Q: The target is a putative DNA methylase from the Terrabacteria group, possibly a single domain: MTPAEAFLWQKLRGSRLGWFHFRRQQIIDGFIADFYCQAAGLVVELDGAVHDERKGYDAERDAIIAAHGLRILRFPNSRIESEVGTVLAEILAAAREATADP

The starting design is a 65-residue minibinder: MEEIFEQARNYTDNEFMDELDERMGEMSEEDFAEAYRVMREIGVSDEEVEDFREAGEAYLARRAQ

Predicted complex (target, then binder):
């Protein structure tokens, strides 16, 4: 795990974010999701320098995730390092939206 | 839960964990204890087992009231 991933995990572990359980480094249909919440159908991805070498694969990866009915939230590593509280608020809001009835 | 544990070797690790996550909010202490045992038997890493245990203990503590 990168330092940013490790830092975010410390905030997500143990269902600490709104009682949503996240798994880390989750394999979904052949790719690895940084963080995954099954109850909310939510994948959280941290973008780093490696992102440039995966540009074409991101589209295929997104299609696979969408085929499972999952939503992707992407955050630059710099936001984790400088404003993790805002990142957590966005993740929590997305998870609550995903589990609320229409 | 018993059917999920009985079918555990028929699932990939990922499928088993998805089933547990779906039912986590209704699992008893006995269900969690069996889940931990089955995870180790089918080869779920110690790291993943401990991650799940931490979340499960939080849910059990919440429901103890």
């Amino acid at each position: 795990m990168t330092p940013a991933e490790a830092f975010l995990w410390q905030k997500l572990r143990g269902s600490r974010l709104g009682w949503f359980h996240f798994r880390r480094q989750q394999i979904i249909d052949g790719f690895i999701a940084d963080f995954y919440c099954q109850a909310a159908g939510l994948v959280v991805e941290l973008d780093g320098a490696v992102h440039d070498e995966r540009k074409g694969y991101d589209a295929e990866r997104d299609a696979i995730i969408a085929a499972h009915g999952l939503r992707i939230l992407r955050f630059p590593n710099s936001r984790i390092e400088s404003e993790v509280g805002t990142v957590l608020a966005e993740i929590l809001a997305a998870a609550r939206e995903a589990t609320a009835d229409p | 839960m018993e059917e999920i544990f009985e079918q555990a070797r028929n699932y990939t690790d990922n499928e088993f964990m998805d089933e547990l996550d779906e039912r986590m909010g209704e699992m008893s202490e006995e269900d969690f204890a069996e889940a931990y045992r089955v995870m180790r038997e089918i080869g779920v890493s110690d790291e993943e087992v401990e991650d799940f245990r931490e979340a499960g203990e939080a849910y059990l503590a919440r429901r103890a009231q």

Where do they meet?

A: At a largely loop-built target surface with arginines R13, R16, R23 and R24 and the rings of W9, W19 and H21. Binder helix 2 lies by target R23, Q26 and Q38, while helix 4 runs from target R24 to W19. Every structure and binding outcome here is a computed prediction, not a measurement.

Q: What does the first round, R62E, do?

A: Binder R62, in helix 4, rests against target W19. Reversing its charge leaves predicted binding about the same, so the start remains the working design. Glutamate also lies against the ring, suggesting that this contact needs no particular charge.

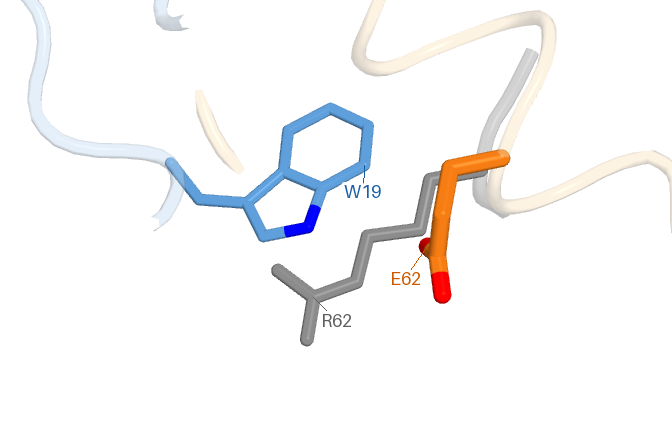
R62E beside target W19, with the old side chain gray, the new one orange and target residues blue. Here and below, any dashes link polar atoms that lie close in one sampled model; the text follows the consensus of the predictions, so the two can differ.

Q: And S28T/A55S?

A: Binder loop residue S28 has no lasting target contact, while A55, in helix 4, sits against target G14 and H21. The pair is predicted to improve binding and becomes the working design. S55 keeps those contacts and hydrogen-bonds to target H21 and to the side chain and backbone of S15. Binder F52 now meets H21 too, and T28 stays off the interface. A small hydroxyl finding polar partners is the likely reason, though neither substitution is tested alone.

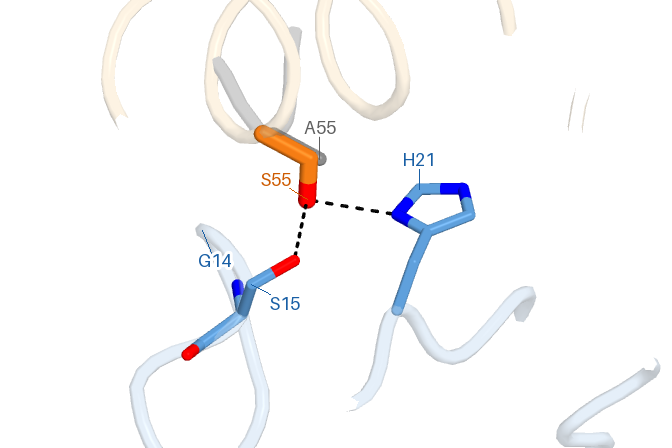
A55S with target G14, S15 and H21.

Q: What about F52W/Y59H, both in helix 4?

A: Binder F52 touches target H21, and Y59 lies against target W19 and hydrogen-bonds to its backbone. Predicted binding hardly moves, and neither is kept. The new rings preserve these contacts, and H59 adds a hydrogen bond to target S15, but binder A58 loses touch with W19. Gain and loss may cancel.

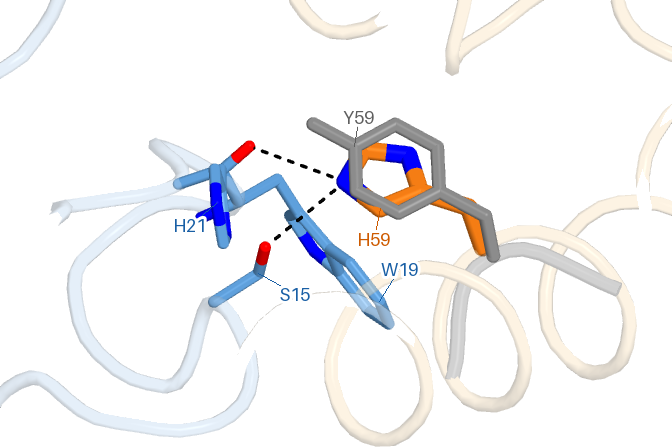
Y59H with target S15, W19 and H21.

Q: How does M17Y/D18T fare in helix 2?

A: Binder M17 leans on target R23, while D18 forms a salt bridge with that arginine and touches target Q38. This variant is predicted to bind far more weakly and is dropped. It has no reliable modelled placement. Losing the charge pair could be responsible, as could replacing flexible methionine with a bulky ring.

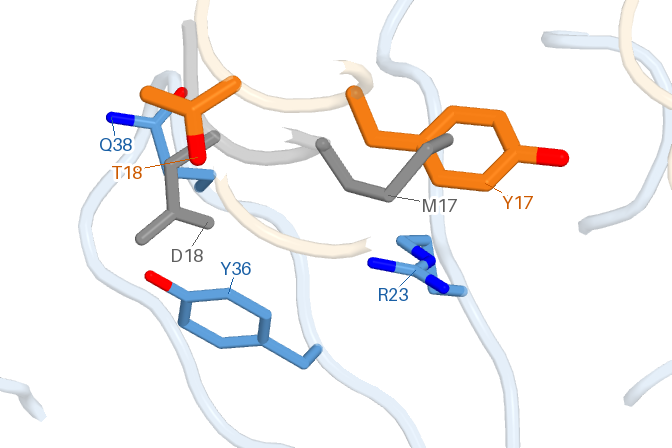
M17Y/D18T with target R23, Y36 and Q38.

Q: And E22A, further along that helix?

A: Binder E22 only grazes target Q38. Predicted binding is essentially unchanged, and the working design stands. A22 hydrogen-bonds to Q38 through its own backbone, so the glutamate side chain seems dispensable.

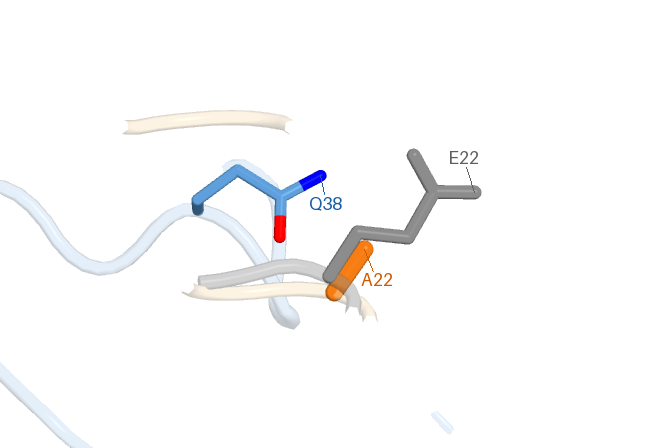
E22A beside target Q38.

Q: What happens with F52W/A58I?

A: In binder helix 4, F52 contacts target H21 and A58 contacts target W19. The substitutions are predicted to impair binding severely and are discarded. Both contacts persist, so they don't explain the drop. Since F52W was tolerated alongside Y59H, branched isoleucine may fit poorly at 58, but this round doesn't isolate it.

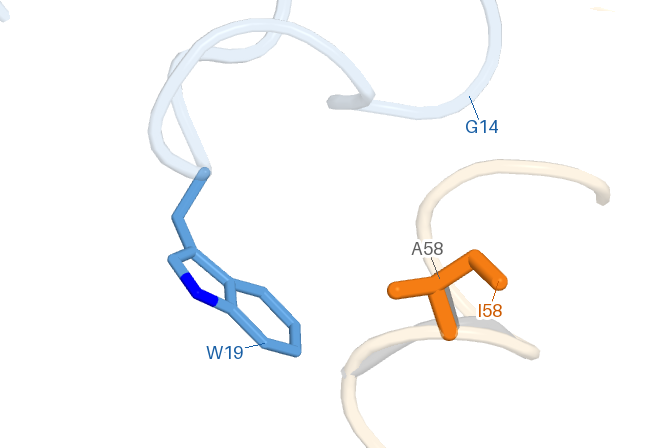
A58I with target G14 and W19.

Q: What of D51G/S55Y, in the same helix?

A: Binder D51 touches target W9 and salt-bridges to R24, and S55 holds its hydrogen bonds to target S15 and H21. The variant is predicted to bind much more weakly, so both old residues stay. No dependable bound arrangement emerges. Glycine removes a charge and tends to loosen helices, while tyrosine may be too large for serine's niche; either could contribute.

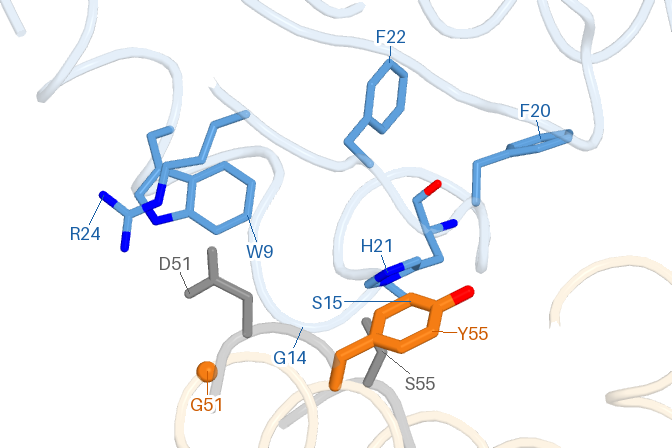
D51G/S55Y laid onto the earlier design's pose, near target W9, S15, H21 and R24.

Q: And D21P/R62Y?

A: Binder D21, in helix 2, pairs with target R23 and touches Q38, while R62 rests on target W19. This is predicted to impair binding greatly and is set aside. The binder's position becomes uncertain. Proline is the likelier cause, since it removes a salt bridge and can distort a helix, and position 62 tolerated glutamate. An effect of tyrosine can't be excluded.

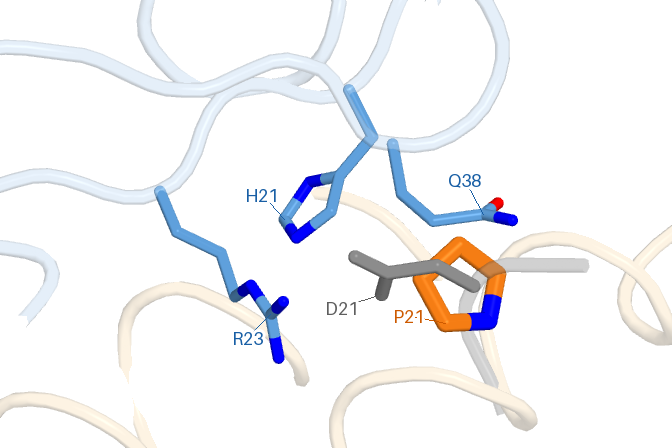
D21P overlaid on the earlier design's pose, with target H21, R23 and Q38.

Q: What does E22P do next door?

A: Binder E22 makes only glancing contact with target Q38. Predicted binding holds steady, and the substitution isn't adopted. Proline brushes Q38 just as lightly. Position 22 is near the end of helix 2, where proline may be less disruptive.

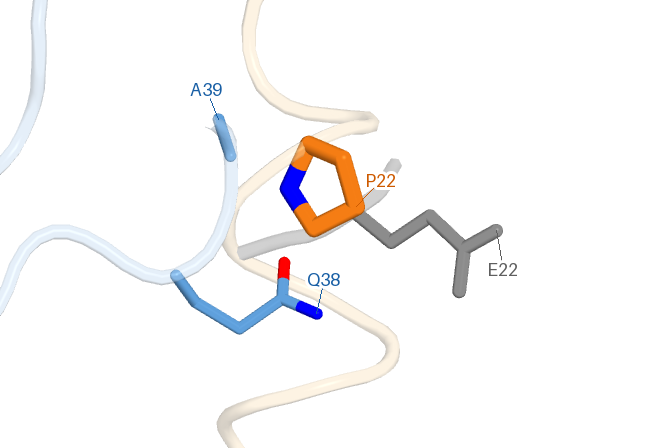
E22P with target Q38 and A39.

Q: How about N14H/E22Q?

A: In binder helix 2, N14 hydrogen-bonds to target R23 and Q26, and E22 skims target Q38. The pair is predicted to bind about as well, leaving the working design in place. H14 rests against Q26 without those hydrogen bonds, and Q22 settles against Q38. The bonds may matter little, or the new packing may compensate.

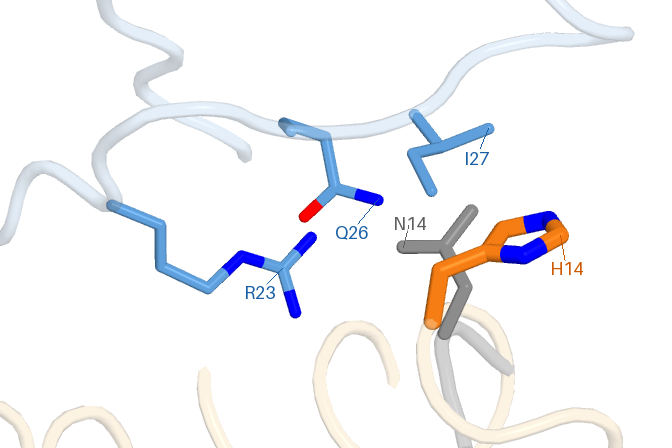
N14H with target R23, Q26 and I27.

Q: And E47S?

A: Binder E47, in helix 4, lies along target R24 and forms a salt bridge with it. This substitution alone is predicted to impair binding sharply, so glutamate stays. The variant can't be placed on the target with confidence. Short, neutral serine probably can't replace an acid that reaches R24.

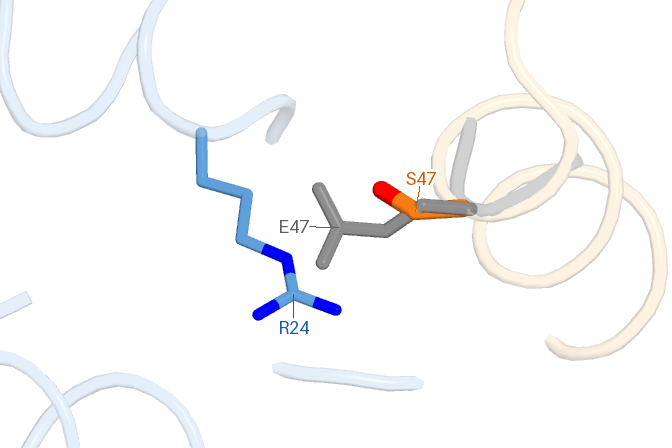
E47S laid onto the earlier design's pose, beside target R24.

Q: What comes of M24I?

A: Binder M24, in the loop after helix 2, contacts target H21. With isoleucine, the design is predicted to bind more tightly, and the substitution is carried forward. I24 scarcely reaches H21, so the contacts don't account for the gain. A less flexible side chain might steady the loop.

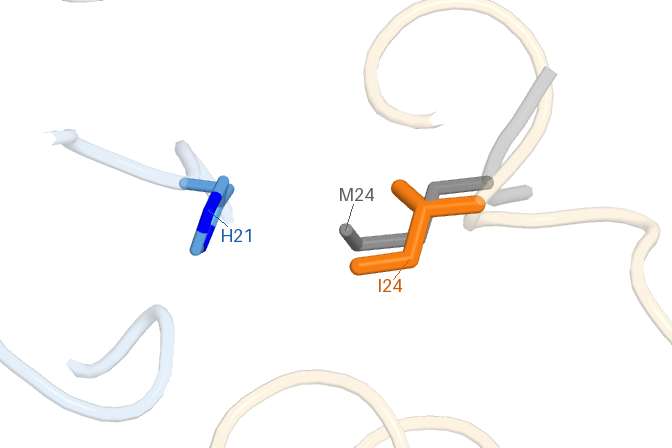
M24I beside target H21.

Q: And E22A/Y59R?

A: Binder E22 still grazes target Q38, and Y59 engages the ring and backbone of target W19. Together they are predicted to improve binding, and both substitutions join the working design. R59 keeps the W19 contacts and adds a hydrogen bond to target S15. The backbone of A22 bonds to Q38, while that of binder M17 loses a bond to target R23. E22A alone was neutral earlier, which points toward arginine or the combination. Yet H59 also reached S15 with no net gain, so that bond is at most a partial explanation.

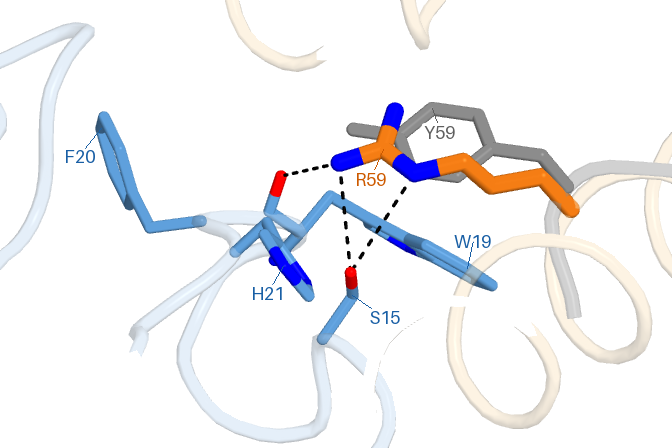
Y59R with target S15, W19, F20 and H21.

Q: What about D13N/V44I?

A: Neither binder D13, in helix 2, nor V44, in a loop, touches the target consistently. The variant is predicted to bind more tightly and becomes the working design. The new residues make no steady contact either, so the cause is unclear, perhaps an effect on the binder's own fold.

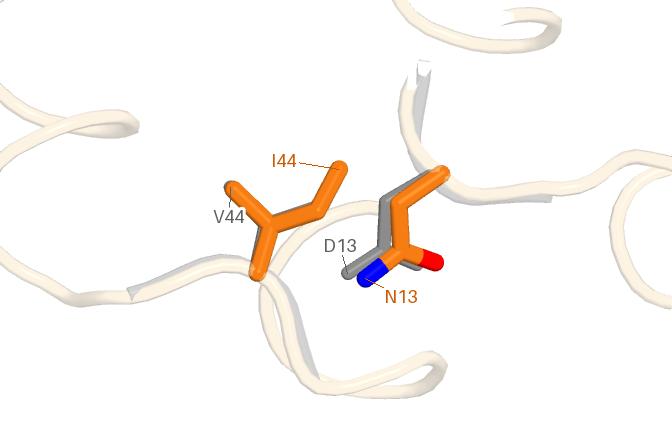
D13N/V44I, with no target residue close enough to draw.

Q: And E2K?

A: Binder E2, in helix 1, has no regular target partner. The swap makes no appreciable difference to predicted binding and isn't retained. Lysine also stays off the interface, which probably explains the indifference.

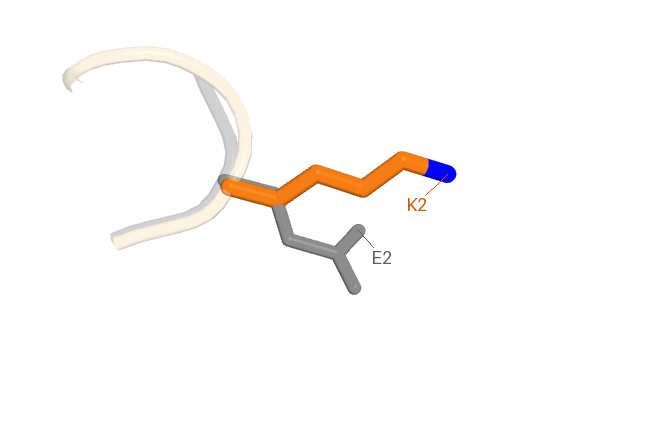
E2K, with no target residue near enough to show.

Q: How does F5N/F52W turn out?

A: Binder F5, in helix 1, has no persistent target contact, and F52 sits against target H21. The pair is predicted to impair binding and is rejected. N5 stays off the target and W52 still meets H21, but binder I24 loses the H21 contact it has in the working design. Replacing phenylalanine with polar asparagine may loosen the binder's core, though tryptophan could share the blame.

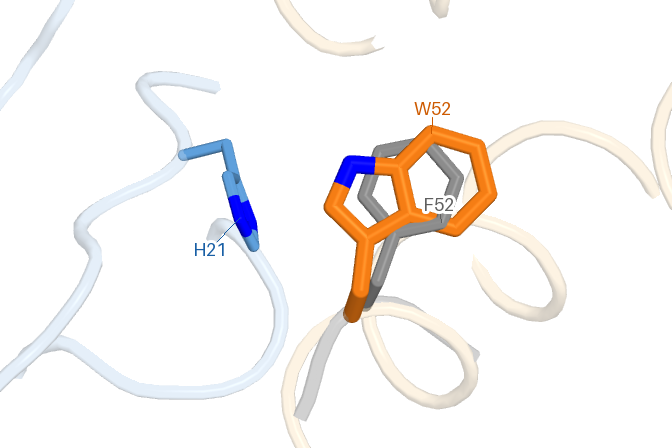
F52W beside target H21.

Q: Which design comes out best overall?

A: The one carrying D13N/E22A/M24I/S28T/V44I/A55S/Y59R, which has a confidently modelled interface and is predicted to bind far more tightly than the start: MEEIFEQARNYTNNEFMDELDARIGEMTEEDFAEAYRVMREIGISDEEVEDFRESGEARLARRAQ

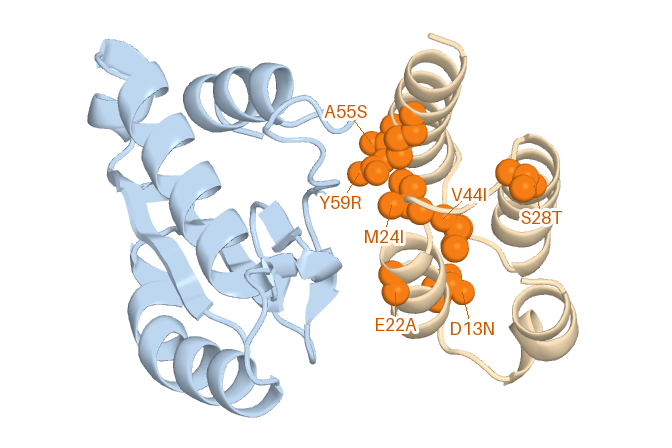
The final complex, with the target pale blue, the binder pale orange and side chains that differ from the start as orange spheres.

Q: So what does this target want from a binder?

A: The predictions favor acids facing its arginines: binder D18 and D21 at target R23, E47 and D51 at R24, and E54 at R13 and R16. The evidence is cleanest for E47; the aspartates change only in paired substitutions, and E54 is untested.

Along the target loop from G14 to H21, they favor a small hydrogen-bonding serine at binder position 55, alanine at 58 and arginine at 59. Phenylalanine at 52 and isoleucine at 24 suit target H21, and no variant with tryptophan at 52 gains anything. Binder positions 14, 22 and 62 tolerate some variation, and residues off the interface can still matter.

The predictions argue against removing the arginine-facing acids and, less certainly, against bulk at 17, 55 or 58, proline at 21 and a polar residue at 5.